# Side-chain replacements in a nanobody against a Bacteroidota acyl-CoA protein

The target is a protein annotated as Acyl-CoA, from unclassified Bacteroidota, possibly a single domain of it.

Target sequence: MLNDRQILFGGNILKWMDEVAYITATRLLKQGVVTISVGNINFIKPFGLGDIIELIGNVTKIGSVKVEVSVMAYRESTETGLKEKAACAKFCFAAVDELNVPKRIDMNKIESQ

Starting nanobody, numbered sequentially along the chain: QVQLVESGGGLVQAGGSLRLSCAASGSFGIVLLVGWYRQAPGKQRELVATIFNDGDINYADSVKGRFTISRDNAKNTVYLQMNSLKPEDTAVYYCRHLVYRGGRNYDYWGQGTQVTVSS

Folding the sequences together gives this model.
Amino acid sequence: MLNDRQILFGGNILKWMDEVAYITATRLLKQGVVTISVGNINFIKPFGLGDIIELIGNVTKIGSVKVEVSVMAYRESTETGLKEKAACAKFCFAAVDELNVPKRIDMNKIESQ
Amino acid sequence: QVQLVESGGGLVQAGGSLRLSCAASGSFGIVLLVGWYRQAPGKQRELVATIFNDGDINYADSVKGRFTISRDNAKNTVYLQMNSLKPEDTAVYYCRHLVYRGGRNYDYWGQGTQVTVSS
């Protein structure tokens, strides 16, 4: 992890963004999902080891069996307090049953929290 | 906050047609789906039709082939064209918008519009 001690590798950030996207999708759907694609990946700014990283997932699309979550990663400098967009990606999930077979999303179960 | 106003309901003879409209106003996040539901007296509210924001459309089996859901994004209006109406279609019809904003889903419903189909 430490070949450039001040910079995190993009793969690590993308893994965390995927986890946030998964949580975001399951909170909406209340059912199992699997990742089927990741797209629109953009690494805008590097992350330093001293930076605070904030990951925010937002549901951007839904269909009969699929949901798309956009994740924005922000970096905040502990020295300046500057917070800025540093990475983004879109994660597409399919709704699945306990056997990972595609399952239609039940719109009657998605209600206000 | 989103406000939904339904219109176009009324009394119609069996075999007739009605077109419902749902005008949306107010602040929006991302609208994930829009839809129509109906509730007959003494019954649970049931899904009639949904447009997902990816373009998929789903209909209840009981209305498939007779009803068409559509939308006009410029007017923020959702329509339900109801053809070949049956007395069983008599209900209060509600417009639904499911909105995602700030990590939360918000479910908005209109006041309802009465549709009565006489035999």
């Amino acid at each position: 992890m430490l070949n450039d001690r001040q910079i995190l590798f993009g793969g690590n950030i993308l893994k965390w963004m995927d986890e946030v996207a998964y949580i975001t999708a399951t909170r909406l759907l209340k059912q199992g999902v699997v990742t089927i694609s990741v797209g629109n990946i953009n690494f805008i700014k590097p992350f330093g080891l001293g930076d605070i990283i904030e990951l925010i997932g937002n549901v951007t699309k839904i269909g009969s069996v699929k949901v798309e979550v956009s994740v924005m990663a922000y970096r905040e400098s502990t020295e300046t307090g500057l917070k800025e967009k540093a990475a983004c990606a879109k994660f597409c999930f399919a709704a699945v049953d306990e056997l990972n077979v595609p399952k239609r999303i039940d719109m009657n179960k998605i209600e206000s929290q | 906050q989103v406000q939904l106003v339904e219109s176009g309901g009324g009394l119609v003879q069996a075999g007739g047609s009605l077109r419902l409209s749902c005008a949306a106003s107010g602040s929006f996040g991302i609208v994930l789906l829009v839809g129509w539901y109906r509730q007959a007296p003494g019954k649970q509210r049931e899904l009639v039709a949904t447009i997902f924001n990816d373009g998929d459309i789903n209909y209840a089996d009981s209305v498939k082939g007779r009803f068409t859901i559509s939308r006009d994004n410029a007017k923020n209006t959702v329509y339900l064209q109801m053809n070949s109406l049956k007395p069983e279609d008599t209900a209060v019809y509600y417009c639904r918008h499911l909105v995602y904003r700030g990590g939360r889903n918000y479910d908005y419903w209109g006041q309802g519009t009465q549709v009565t189909v006489s035999s």

All structures and binding outcomes described here are computed predictions, and none is an experimental measurement.

## N53M

Once N53M is introduced into CDR2, the nanobody is predicted to bind far more weakly than the starting design, which remains the reference. N53 hydrogen-bonds to the backbone of target T60 and I62 and rests against K61. The mutant cannot be placed on the target with confidence, plausibly because methionine lacks the amide that pairs with this strand.

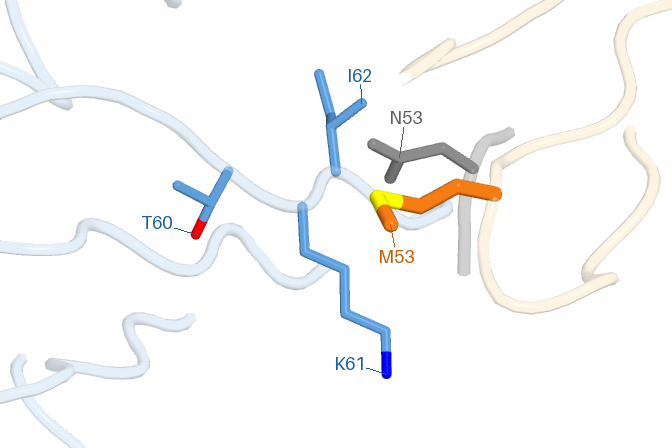
N53M beside target T60, K61 and I62, with the old side chain in gray, the new one in orange and target residues in blue. Dashes in these pictures mark polar contacts in a single prediction; a bond that most other predictions lack is treated as absent in the text.

## L33F and N53R

The double mutant L33F/N53R shows a large loss in predicted affinity and is discarded. In the reference, L33 of CDR1 lies against target M107, while N53 bonds to the strand backbone. With both side chains enlarged, no reliable binding arrangement emerges, and the loss cannot be assigned to either replacement alone.

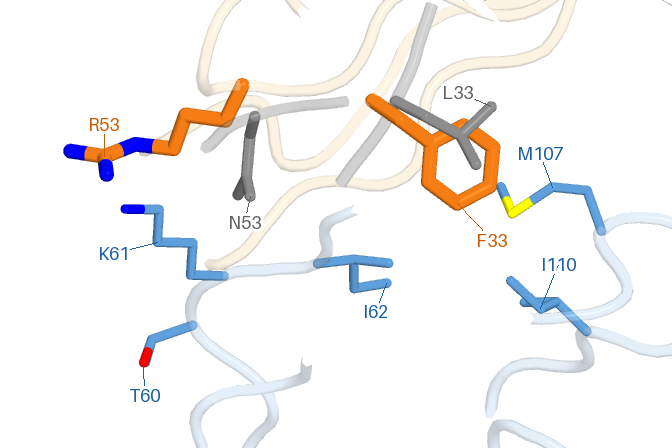
L33F and N53R with target T60, K61, I62, M107 and I110.

## N58D

With N58D in CDR2, the nanobody is expected to bind better, and this mutant becomes the reference. Binder N58 only grazes target R104, whereas aspartate forms a salt bridge with it. Adding a negative charge with almost no change in shape probably accounts for the gain, even though binder I30 loses contact with target T60.

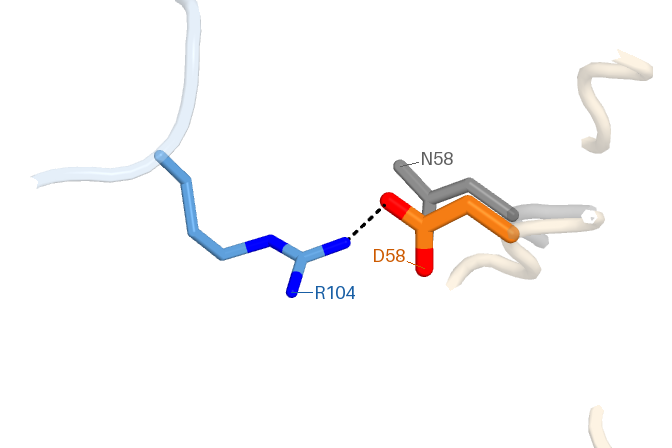
N58D and target R104.

## R96Y

R96Y in CDR3 makes the nanobody a far weaker binder in the prediction and is not retained. R96 donates hydrogen bonds to the backbone of target M107 and I110, and the mutant has no dependable pose. Arginine's long reach and multiple donors suit exposed carbonyls, an arrangement that a rigid tyrosine is unlikely to reproduce.

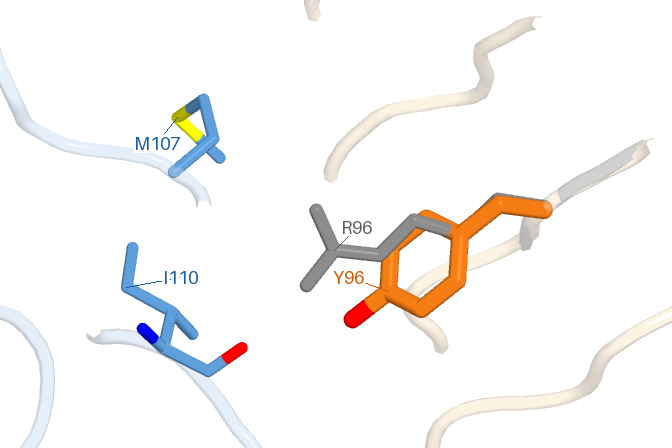
R96Y laid onto the earlier design's pose, with target M107 and I110.

## N53Y

Against the target, N53Y gives a large drop in computed affinity, leaving the reference unchanged. The bonds from N53 to the backbone of target T60 and I62 give way to an uncertain binding mode. Tyrosine can hydrogen-bond, but its hydroxyl lies much farther from the main chain, so the site appears to need asparagine's short reach as well as its polarity.

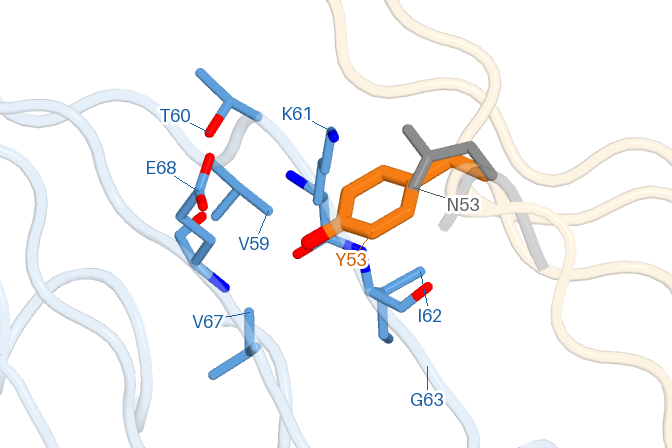
N53Y laid onto the earlier design's pose, with target residues including T60, K61 and I62.

## L33K

The CDR1 replacement L33K is predicted to give a poorer binder than the reference and is set aside. Leucine provides a nonpolar contact with target M107, while the lysine mutant cannot be docked convincingly. A long, charged side chain may be hard to accommodate beside this methionine.

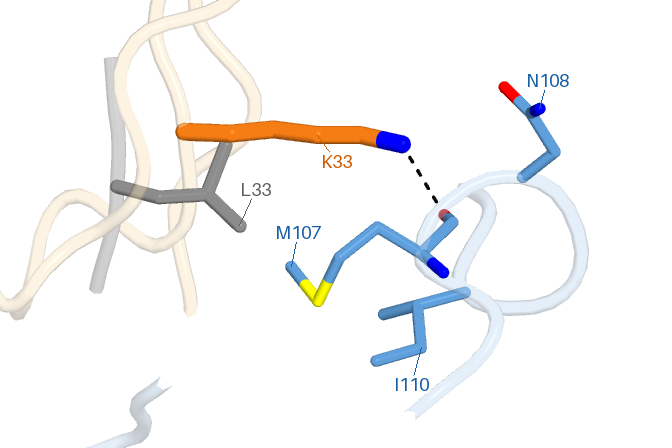
L33K with target M107, N108 and I110.

## F52H

Once F52H is introduced into CDR2, predicted binding is neither tighter nor weaker, and the reference stands. F52 covers target I62, G63, S64 and M107, whereas the smaller histidine reaches only G63 and M107. Binder D58 gains a hydrogen bond to target S64, which may offset the reduced packing.

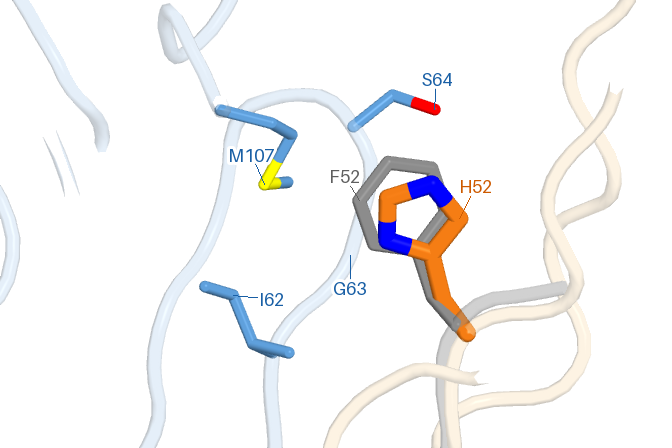
F52H with target I62, G63, S64 and M107.

## Y100L

Mutant Y100L, altered in CDR3, shows a gain in predicted affinity and becomes the reference. Tyrosine lies against target N58 and V59, and leucine against N58 and T60. Binder L32 exchanges target L28 for T60, binder L33 reaches I62 and binder L47 reaches M107, while binder N105 loses its bond to the E111 backbone. The smaller side chain may let the nanobody settle more favorably along the strand.

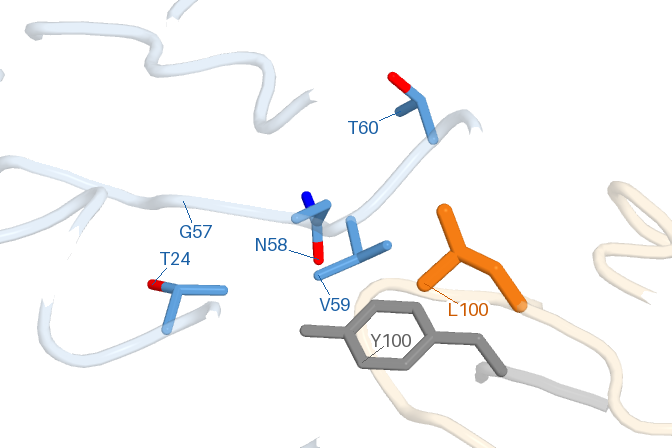
Y100L with target residues including N58, V59 and T60.

## N105P

With N105P in CDR3, the nanobody is expected to bind less well, and N105 is kept. Asparagine touches target L28; proline also meets I110 and S112 and makes a main-chain hydrogen bond with Q113. However, the contacts that binder L32, L33 and L47 acquired with Y100L disappear, although L32 now meets target I62 and L100 meets V59. Proline's constrained backbone may improve the local fit at the expense of packing elsewhere.

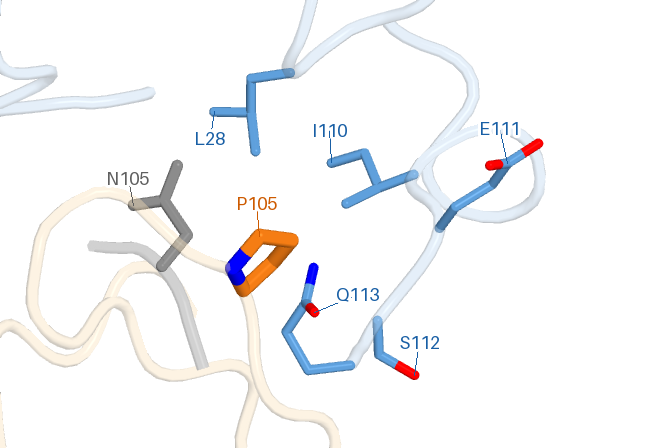
N105P with target L28, I110, S112 and Q113.

## D54N

Once D54N is introduced into CDR2, the modelled binding becomes tighter, and the mutant takes over as the reference. Both side chains lie against target K61, I62 and G63, and the main-chain hydrogen bond with I62 persists. The only addition is a contact between binder D56 and target G63, so the contacts explain little. Removing a charge that has no salt bridge may make this residue easier to bury.

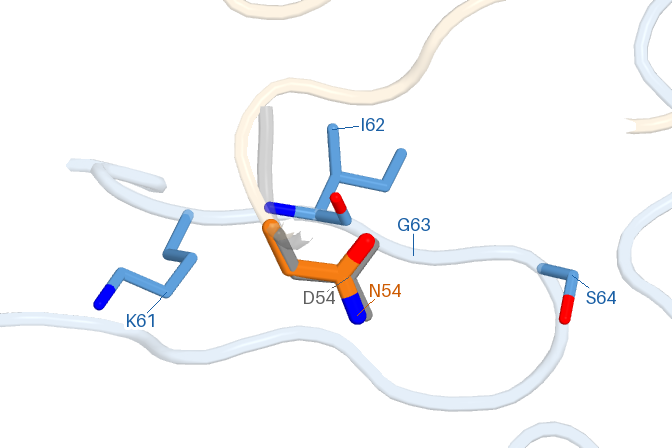
D54N with target K61, I62, G63 and S64.

## L33A and D107V

The double mutant L33A/D107V gains predicted affinity, and both replacements pass into the reference. In CDR1, alanine only brushes target I62 and M107, against which leucine packs. In CDR3, D107 rests on target S112, whereas valine rests on E111 and hydrogen-bonds to S112 through its backbone.

Binder Y37, a framework residue, gains a hydrogen bond to target N108, and binder N105 pairs with the Q113 backbone. Binder D58 bonds to target S64, while D56 loses its bond to that side chain. Less bulk at position 33 and the removal of an acid near target E111 could both help, but neither is tested alone.

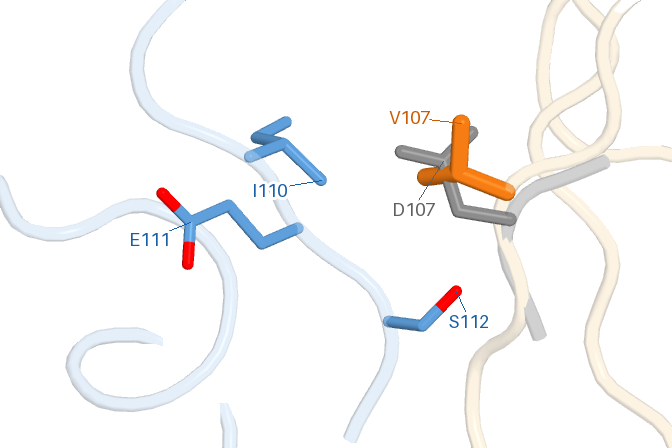
D107V with target I110, E111 and S112.

## V107K

The CDR3 replacement V107K is predicted to bind more poorly than the reference and is dropped. Lysine still touches target E111 but forms no salt bridge, and it trades valine's backbone bond with S112 for a bond to the I110 backbone. Binder R96 loses its own bond to I110, and binder Y37 switches from target N108 to E111. Lysine may therefore be competing with R96 for the same acceptor.

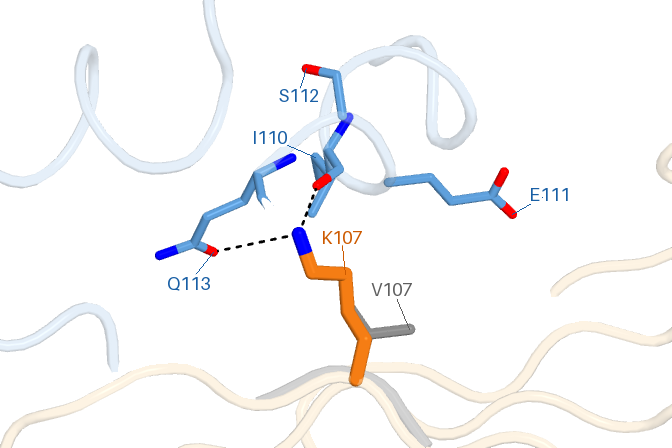
V107K with target I110, E111, S112 and Q113.

## I57N

After I57N in CDR2, the nanobody is computed to bind about as well as before, and the reference is retained. Isoleucine has only a marginal contact with target S64, and asparagine has no persistent contact at all. The hydrogen bond to the S64 side chain passes from binder D58 to D56. Position 57 seems too peripheral to matter much.

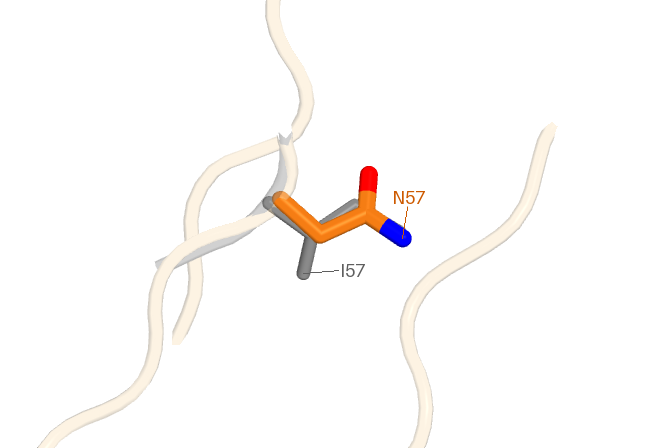
I57N, with no target residue close enough to be drawn.

## F52Y

Mutant F52Y shows essentially no change in predicted affinity and is not adopted. Tyrosine covers target I62, G63, S64 and M107 just as phenylalanine does, and binder V107 adds a contact with target I110. The hydroxyl finds no partner. Together with F52H, this suggests that the site accepts a range of flat rings.

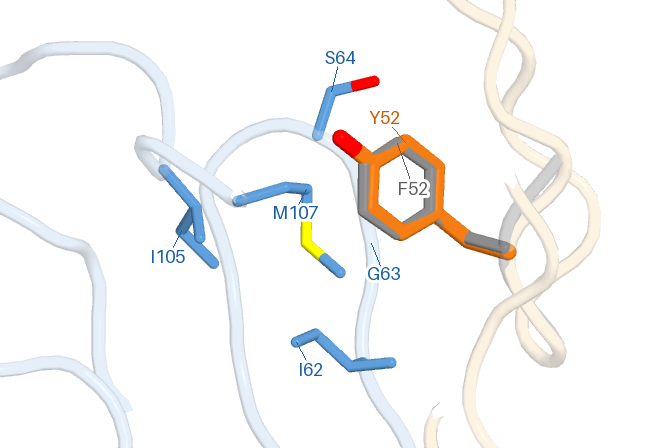
F52Y with target I62, G63, S64 and M107.

## D56P

With D56P in CDR2, the nanobody is expected to be a poorer binder, so aspartate stays. D56 lies against target G63 and S64 and hydrogen-bonds to the S64 backbone; proline keeps only the G63 contact. Binder N54 also loses G63, and binder Y37 loses its bond to target N108. Proline has no side-chain acceptor and may distort the CDR2 turn as well.

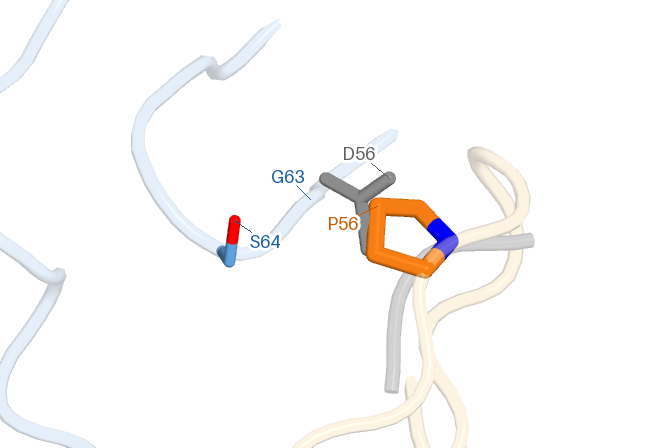
D56P with target G63 and S64.

## L32E

Once L32E is introduced into CDR1, predicted binding is far weaker, and the reference is kept. Leucine sits on target V59 and T60, whereas glutamate shifts to I62. Binder N53 loses its bond to the T60 backbone and its contact with K61, and binder Y37 releases target N108. A charge on this largely nonpolar patch probably unsettles the neighboring hydrogen bonds, outweighing the new packing of binder L98 and L100.

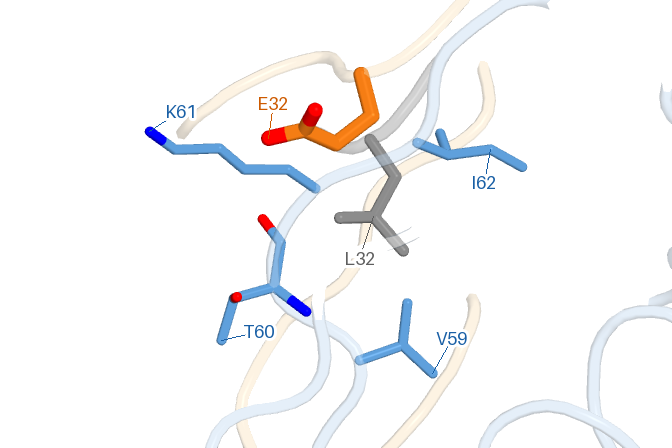
L32E with target V59, T60, K61 and I62.

## L98Y

The CDR3 mutant L98Y suffers a large loss in computed affinity and is rejected. Leucine rests on target I110; tyrosine keeps that contact and adds packing on M107 and a hydrogen bond to its backbone. Binder L100 meanwhile loses target N58, and the bond to target S64 moves from binder D58 to D56. Crowding by the ring is possible, but the contacts do not explain so large a loss.

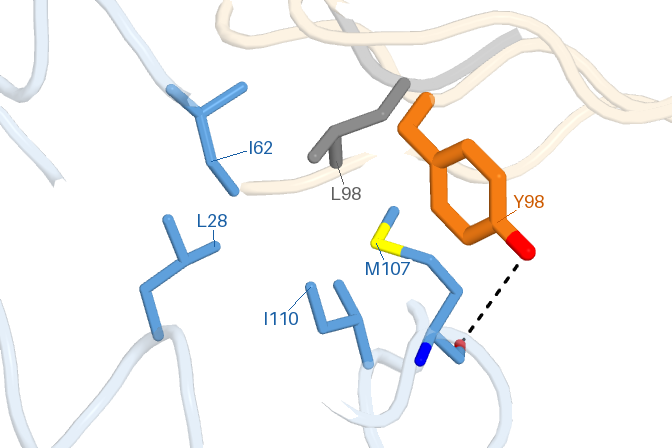
L98Y with target L28, I62, M107 and I110.

## T50L and R96N

With T50L in CDR2 and R96N in CDR3, the nanobody is predicted to bind far more poorly, and neither replacement is kept. T50 scarcely reaches target M107, while R96 bonds to the backbone of M107 and I110. The mutant has no reliable pose. Asparagine may be too short to replace arginine, consistent with the need for R96 suggested by R96Y, but the contribution of T50L cannot be separated.

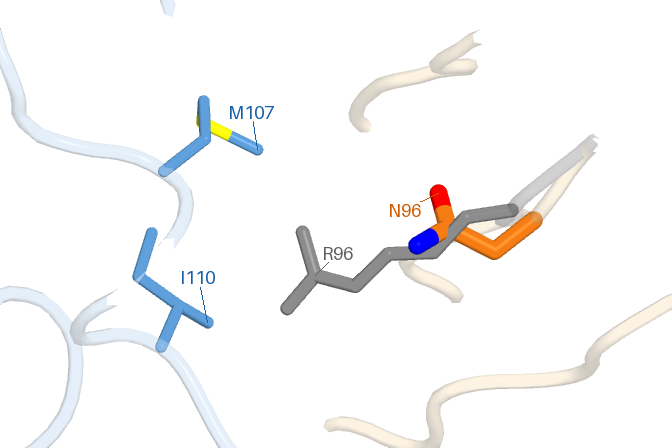
R96N laid onto the earlier design's pose, with target M107 and I110.

## What the target asks of a binder

The best design carries L33A, D54N, N58D, Y100L and D107V. It is predicted to bind far better than the starting nanobody, with a confidently modelled interface.

Final sequence: QVQLVESGGGLVQAGGSLRLSCAASGSFGIVLAVGWYRQAPGKQRELVATIFNNGDIDYADSVKGRFTISRDNAKNTVYLQMNSLKPEDTAVYYCRHLVLRGGRNYVYWGQGTQVTVSS

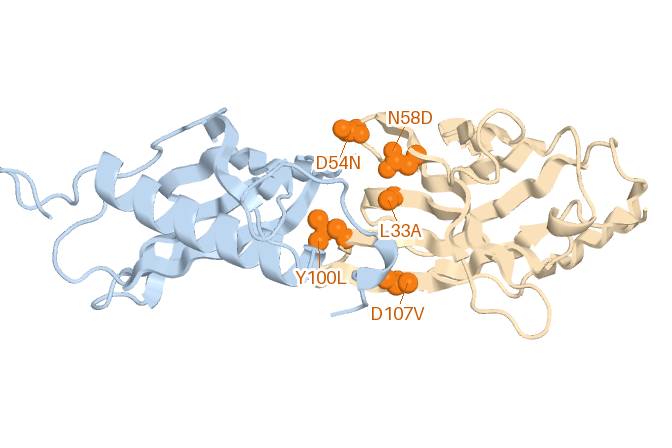
The final complex, with the target in pale blue, the binder in pale orange and side chains that differ from the start as orange spheres.

The predictions favor a binder that satisfies exposed target backbone in two regions. Along the strand and loop from target T60 to S64, they favor a short amide at binder position 53, supported by a neutral N54 and a hydrogen-bond acceptor at 56. At target M107 and I110, they favor the long donor side chain of binder R96. Binder N105 and V107 extend the hydrogen bonding to the target's C-terminal S112 and Q113, and binder D58 supplies a negative charge opposite target R104.

Around these polar contacts, the predictions favor moderate nonpolar side chains, with leucine at binder positions 32, 98 and 100, and a flat ring at 52. Alanine at 33 and valine at 107 are supported as a pair, while position 57 appears tolerant. They disfavor replacing binder N53 or R96, placing glutamate at 32 or lysine at 33 or 107, putting tyrosine at 98 or 100, and introducing proline at 56 or 105. Extra local contacts do not by themselves improve predicted binding, particularly when they displace interactions elsewhere.